# Tuning a nanobody against a Nitrosopumilus thioredoxin family protein

The surface this nanobody covers combines an exposed, largely hydrophobic loop, a short strand with the loop that follows it, and charged residues on the flanking helices. It belongs to a thioredoxin family protein from an unclassified Nitrosopumilus.

Target sequence: MKIQLITSEGCVGCEKIEKMLDEFRIDYELVDVAKNPRILEKFPVFMAPALIKNDEIVFTGVPKREEFLKKLGIDSNLK

Starting nanobody sequence: QVQLVESGGGLVQAGGSLRLSCAASGITVSTADSGWYRQAPGKERELVAGINSRDGSTYYADSVKGRFTISRDNAKNTVYLQMNSLKPEDTAVYYCAALDLEGDIKLYWGQGTQVTVSS

Here is the predicted structure of the unmutated complex.
């Protein structure tokens, strides 16, 4: 499972997503739009945060915990 | 079937204003992320402005902050870009885009509308 989190400078929502990814021990790559603007050519989103799973956008913004788990395919039995 | 149709582009003198419209069908703008990209000749396509479906928050590229305003009219299913204080550097093809967040997430593009700002 390949996870990329599109971030920007001072993104409070990004910090919330990072905390949830860490809580479930999900490995991920941070992709800062300022340092890697070409990410928007491959994944044209309109804001950070945006989560990419296996080269597909699965959500943008800050989802509720239930939506986060569902979109990432995390088994609720682990909770 | 999703369709995004831009209008409102044209030739304008520097310092002038234009309002771009993006009429959507097959997708609901109030539940989609949407916005505007632009591409000038010989340059990469860049994000200009966006509006988030979750909370209505907006994003603007630094080059357009204070001059451009994105908005939407949910009753008309339309997204707008008000462009004030236009500069020759704003010359580009402007594309409306929408990210459908229902089911399998998919990005849709309009055909583009030309904005030309003369000095």
């Amino acid at each position: 499972m390949k996870i990329q989190l599109i971030t920007s400078e001072g993104c409070v929502g990004c910090e919330k997503i990072e905390k949830m990814l860490d809580e479930f021990r999900i490995d991920y790559e941070l992709v800062d739009v300022a340092k890697n603007p070409r990410i928007l050519e491959k994944f044209p989103v309109f804001m950070a945060p945006a989560l990419i799973k296996n080269d597909e956008i699965v959500f943008t913004g800050v989802p509720k915990r239930e939506e986060f788990l569902k979109k990432l395919g995390i088994d609720s039995n682990l909770k | 079937q999703v369709q995004l149709v831009e209008s409102g582009g044209g030739l304008v003198q520097a310092g002038g204003s234009l309002r771009l419209s993006c009429a959507a069908s097959g997708i609901t703008v109030s539940t989609a992320d949407s916005g505007w990209y632009r591409q000038a000749p010989g340059k990469e396509r860049e994000l200009v402005a966006g509006i988030n479906s979750r909370d209505g928050s907006t994003y603007y590229a630094d080059s357009v902050k204070g001059r451009f305003t994105i908005s939407r009219d949910n009753a008309k299913n339309t997204v707008y870009l008000q462009m004030n204080s236009l500069k020759p550097e704003d010359t580009a093809v402007y594309y409306c885009a929408a990210l459908d967040l229902e089911g399998d997430i998919k990005l849709y593009w309009g055909q583009g509308t030309q904005v030309t700002v003369s000095s």

All structures and binding changes here come from a computational model's assessment of each interface, not from measurement. Residues are numbered sequentially along each chain, not by an antibody scheme.

In the starting complex, the binder's D33, Y37, L47 and A97 surround target F46 in the hydrophobic loop. CDR3 lies against the target strand at I57 and V58, while R54 in CDR2 reaches target E67. Each variant applies one or two swaps to the current lead, the best design so far.

## Around the hydrophobic loop and the end of the strand

The first variant pairs G35E with A97G, and the predicted outcome is looser binding than the starting design's. Binder G35 in CDR1 only grazes target F46, while A97 in CDR3 rests against it. After the swaps, the model cannot place the binder reliably. A charge beside the aromatic ring and the loss of a packing methyl group could each be responsible.

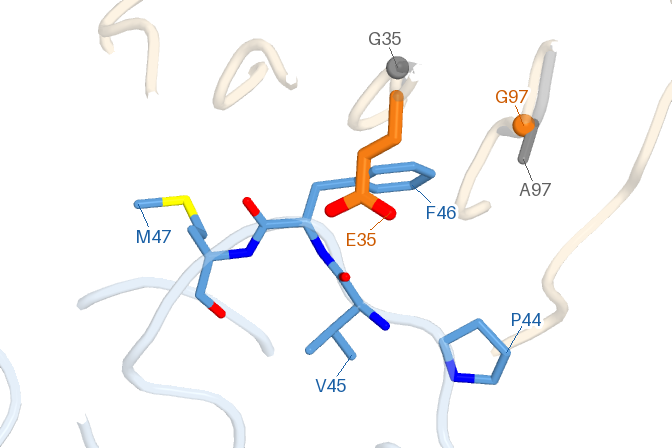
G35E and A97G laid onto the earlier pose, with old side chains in gray, new ones in orange and target P44, V45, F46 and M47 in blue. Here and below, any dashes link polar atoms that lie close in one sampled model; the text follows the consensus of the predictions, so the two can differ.

The S30R and N52R variant brings no predicted gain and no loss. Binder position 30 in CDR1 makes no lasting target contact as either residue. In CDR2, R52 keeps the asparagine's packing against target M47 and extends to G61, but the added reach brings no evident benefit, and the current lead stays.

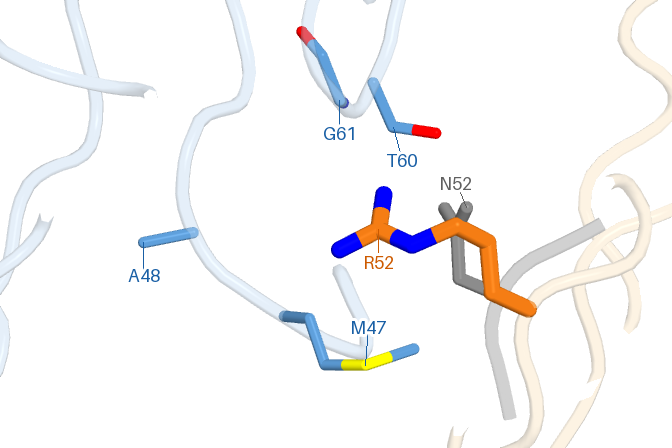
N52R beside target M47, A48, T60 and G61.

Against the current lead, the variant with R54Y and L101A is expected to be the weaker binder. Binder R54 hydrogen-bonds to the target's T60 backbone, lies along G61, V62 and P63, and forms a salt bridge with E67. L101 in CDR3 only brushes target T60 and K71. The variant has no dependable pose, and the well-connected arginine seems the larger loss, though this pair cannot establish that.

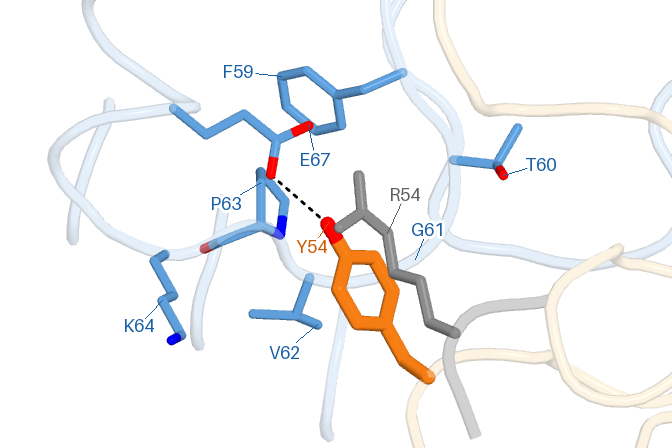
R54Y near target T60, G61, V62, P63 and E67.

Following S57K, the nanobody is predicted to bind more weakly. S57 in CDR2 makes only glancing contact with target M47, and the lysine variant settles into no clear binding mode. So faint an original contact does not explain the loss.

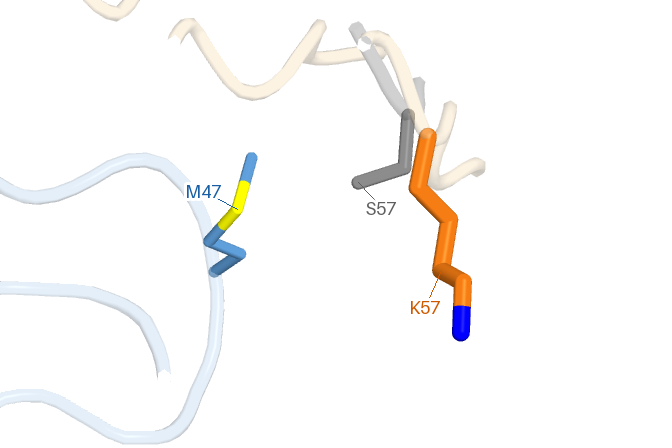
S57K next to target M47.

Relative to the current lead, D33M with A97V makes the modelled interaction weaker. D33 in CDR1 presses on target F46 and hydrogen-bonds to T60, and binder A97 meets the same ring. The variant's placement is uncertain. Methionine cannot reproduce aspartate's hydrogen bonding, and branched valine may crowd the ring, so either swap could matter.

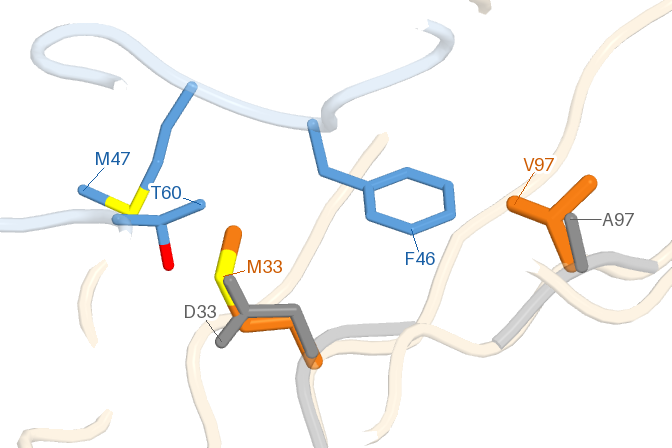
D33M and A97V laid onto the earlier pose, with target F46, M47 and T60.

Think of R54Y on its own as a predicted downgrade. Again no reliable pose emerges, so this swap does harm even without L101A. Tyrosine offers a packing surface but no positive charge for target E67, and its rigid ring probably cannot follow arginine's path along the target backbone.

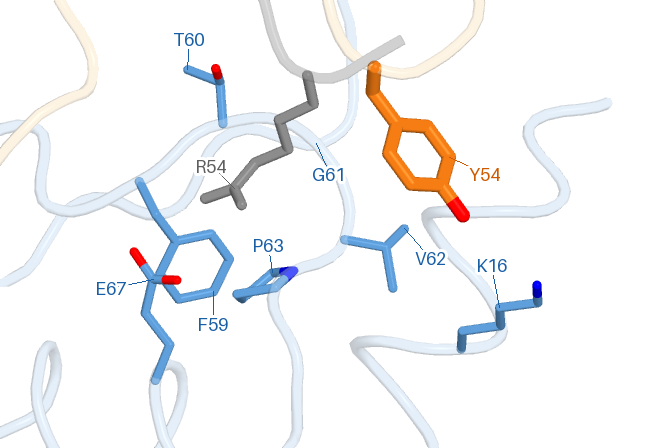
R54Y with target F59 through P63 and E67.

For G35N with A98P, the computed outcome is looser binding than the current lead's. Binder G35 and CDR3 residue A98 both sit at the fringe of target F46, and the model loses confidence in the complex once they change. Asparagine may need more room than is available, or proline may distort the base of CDR3. The starting design remains the current lead.

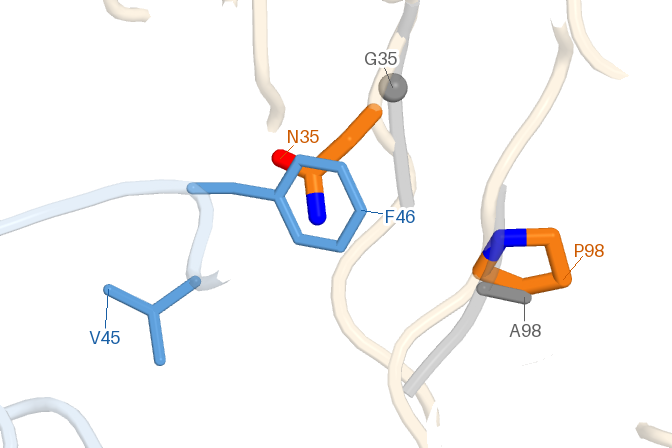
G35N and A98P laid onto the earlier pose, beside target V45 and F46.

## CDR3 along the strand

The L101M and K106S variant is a keeper, predicted to bind the target better. Where binder L101 only skims target T60 and K71, M101 settles against T60, perhaps because its unbranched chain bends more easily to the surface. Binder position 106 has no persistent contact before or after, although removing its charge could still contribute. Both swaps enter the current lead.

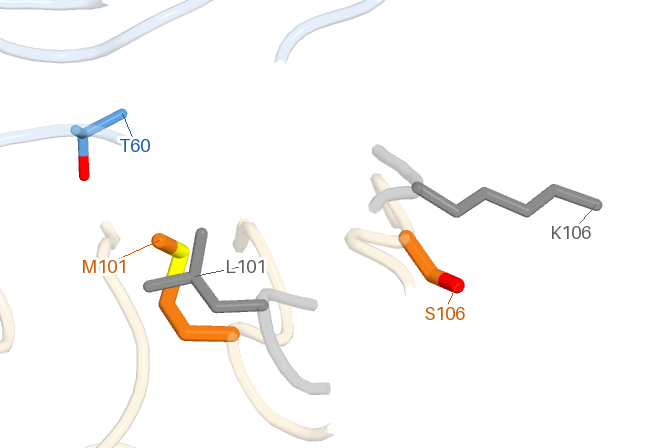
L101M and K106S with target T60.

## CDR1 and CDR2 facing target F46

Against this new lead, the G35W variant is expected to be a far weaker binder. Binder G35 has no side chain and lies just within reach of target F46. With tryptophan there, no convincing complex forms, which suggests that the indole takes up space the target's ring needs.

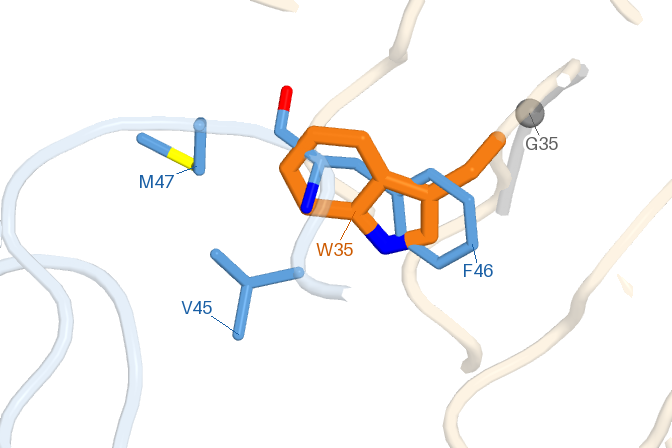
G35W laid onto the earlier pose, with target V45, F46 and M47.

Following G35V, the nanobody is predicted to bind much more weakly. The light touch on target F46 again gives way to an uncertain pose. Valine is modest in size and hydrophobic, so the likely value of glycine here is the room it leaves.

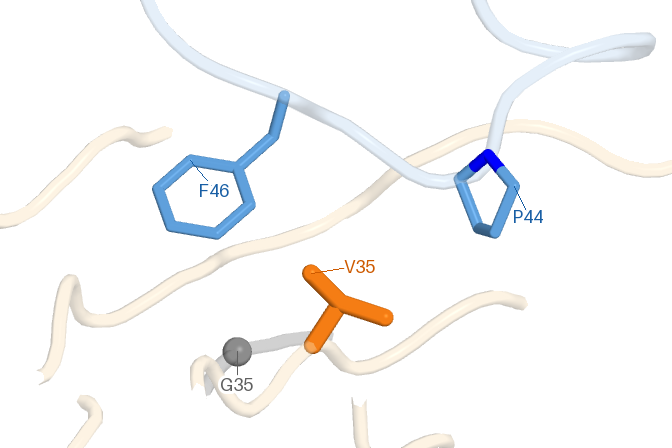
G35V near target P44 and F46.

Y59F makes the modelled interaction neither stronger nor weaker than the current lead's. Y59 in CDR2 grazes target F46, whereas the phenylalanine leans on target M47. The hydroxyl appears dispensable in this setting, but removing it gains nothing, so tyrosine stays.

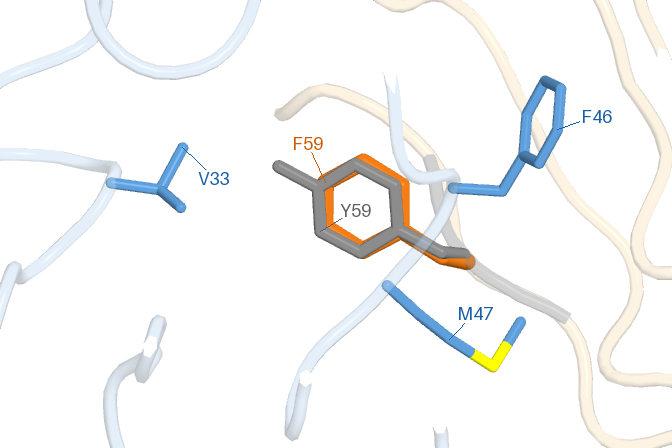
Y59F with target V33, F46 and M47.

Think of D33E with G50A as a large predicted downgrade. Binder D33 contacts target F46 and hydrogen-bonds to T60, while G50 in CDR2 just reaches the ring. Each swap adds only one carbon, yet the binder can no longer be placed with confidence. Glutamate may overshoot its hydrogen-bond partner, or alanine may narrow the pocket.

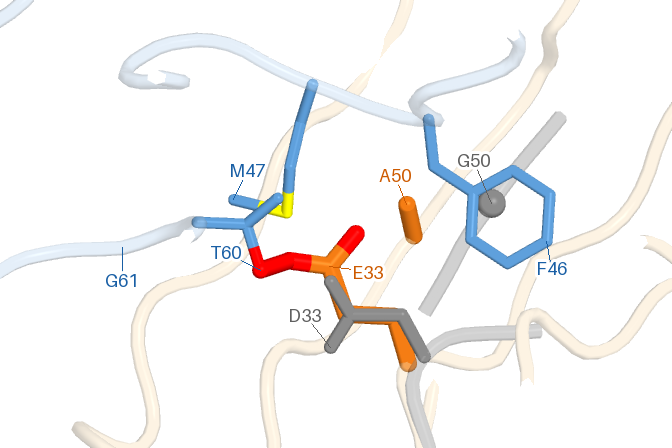
D33E and G50A with target F46, M47, T60 and G61.

## The flanks of the loop, at target M47 and P44

For N52Q with S57K, the predicted outcome is tighter binding than the current lead's. Binder Q52 preserves the packing on target M47, and K57 now joins it, whereas S57 has no steady contact in the lead. Lysine's long hydrocarbon stem plausibly suits methionine. S57K alone is unfavorable in the starting design, so its effect may depend on Q52 or the CDR3 changes, or Q52 may outweigh it. Both swaps are carried forward.

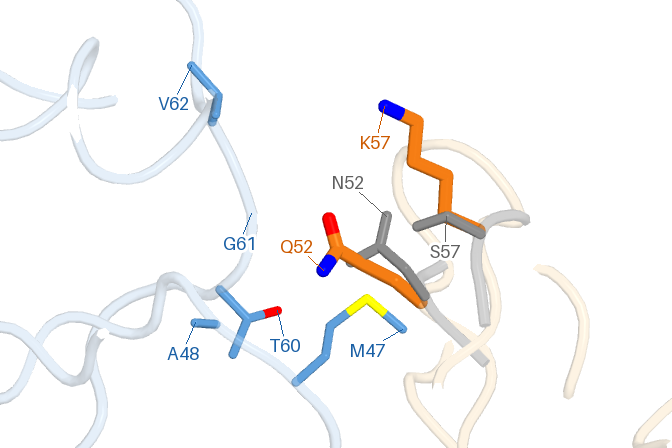
N52Q and S57K beside target M47, A48, T60, G61 and V62.

The Q52R variant is one to drop, with far worse predicted binding. The arginine retains glutamine's contact with target M47, adds G61 and hydrogen-bonds to the A48 backbone, so the contacts do not explain the loss. Arginine here appears harmless in the earlier variant that still has S57. One possibility is that it now repels the binder's own K57.

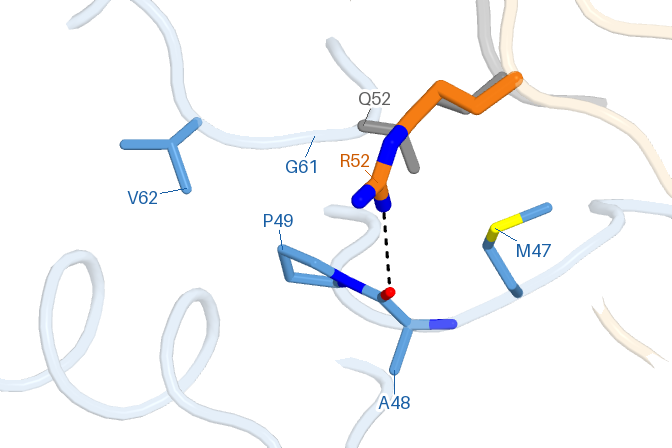
Q52R among target M47, A48, P49, G61 and V62.

Compared with the current lead, the A97Y and L107N variant is expected to be much the weaker binder. In CDR3, A97 sits against target F46 and L107 against target P44, and the variant has no trustworthy pose. Tyrosine may overfill the pocket, while asparagine offers less nonpolar surface to the proline. Their effects cannot be separated.

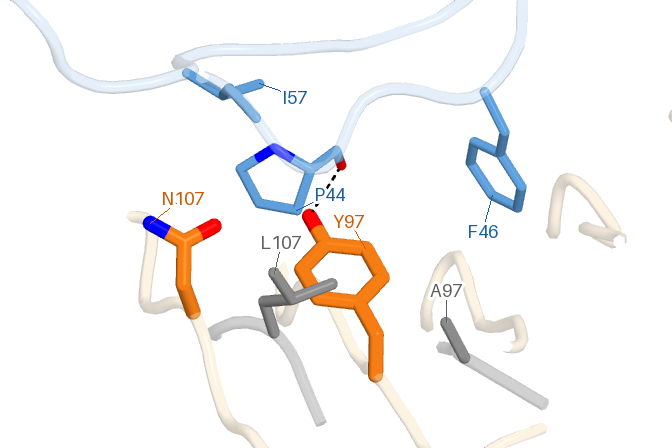
A97Y and L107N with target P44, F46 and I57.

Following Y59L, the nanobody is predicted to bind far more weakly. In the current lead, binder Y59 rests on target M47, and leucine does too. The branched side chain may fit less well than a flat ring, but the contacts show no clear cause.

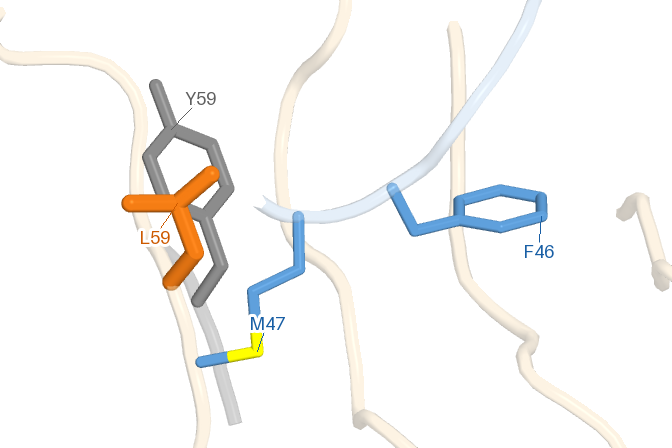
Y59L beside target F46 and M47.

Relative to the current lead, L107K makes the modelled interaction stronger. Binder K107 keeps leucine's packing against target P44 and adds a hydrogen bond to the backbone of target K42. Lysine seems to do two jobs, covering the proline with its stem while its amine reaches a carbonyl. The swap is kept.

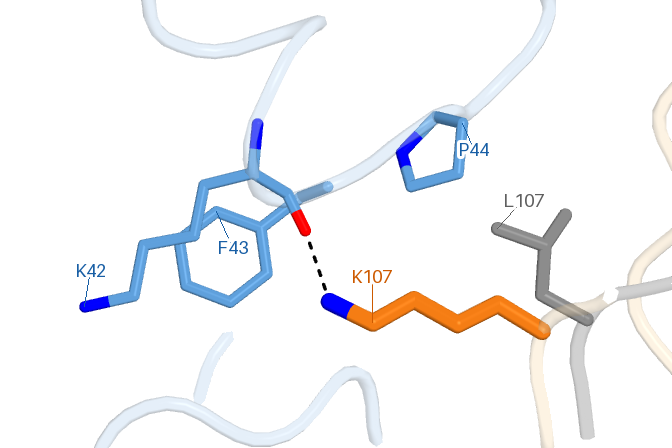
L107K with target K42, F43 and P44.

Think of Y59D as a predicted upgrade, and it too joins the current lead. Like tyrosine and leucine, aspartate at this binder position lies against target M47, so that contact cannot account for the gain. Its negative charge might steady CDR2 near the binder's K57, which leucine could not do, but this is conjecture.

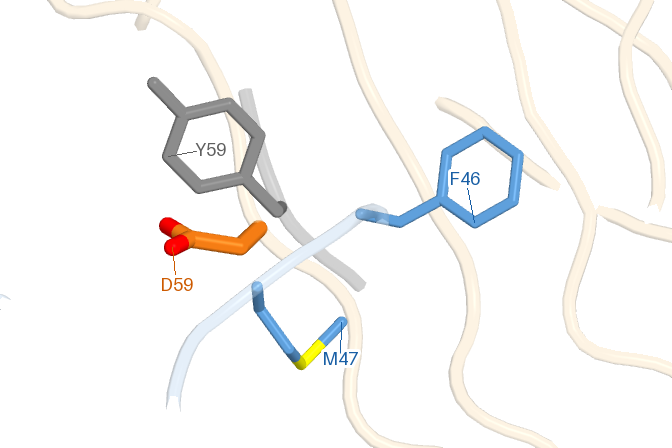
Y59D beside target F46 and M47.

## The interface as a whole

The best design overall carries N52Q, S57K, Y59D, L101M, K106S and L107K.

Final nanobody sequence: QVQLVESGGGLVQAGGSLRLSCAASGITVSTADSGWYRQAPGKERELVAGIQSRDGKTDYADSVKGRFTISRDNAKNTVYLQMNSLKPEDTAVYYCAALDMEGDISKYWGQGTQVTVSS

It is predicted to bind far better than the starting design, with a confidently modelled interface. In this complex, binder Q52 also hydrogen-bonds to the backbone of target G61, and the backbone of binder G103 hydrogen-bonds to target K71. Binder L99 touches target P44, V45 and F46 as well as I57. Binder E44 remains close to the like-charged target E41, a pairing no variant tests.

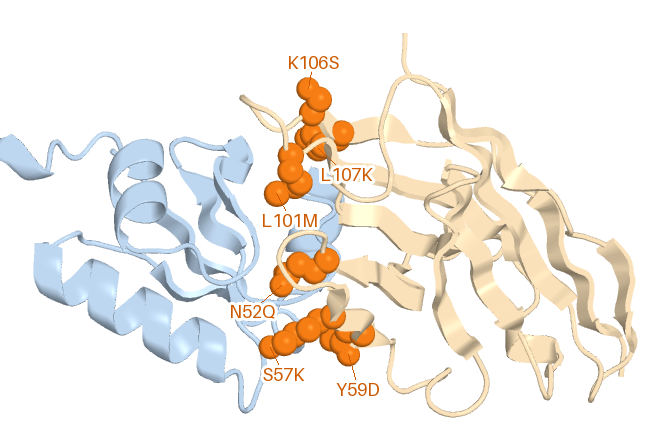
The final complex, with the target in pale blue, the binder in pale orange and the side chains that differ from the start as orange spheres.

The predictions favor a binder that encloses target F46 while leaving it room. Binder Y37, L47 and L99 supply hydrophobic walls, while G35, G50 and A97 stay small and D33 provides a short hydrogen-bonding link to target T60. The case for glycine at 35 is the firmest, since binder positions 33, 50 and 97 change only in paired swaps. At binder position 54, the predictions favor arginine over tyrosine, probably because it engages both the target backbone and E67.

Around that core, they favor flexible side chains on the binder: lysine at 107 for target P44 and the K42 backbone, Q52 together with K57 at target M47, and M101 at target T60, accompanied by S106. In that setting, binder position 59 does best with aspartate. The swaps to avoid are those that add bulk around target F46, give up the R54 salt bridge, or put arginine at 52 or leucine at 59 in a binder that already carries K57.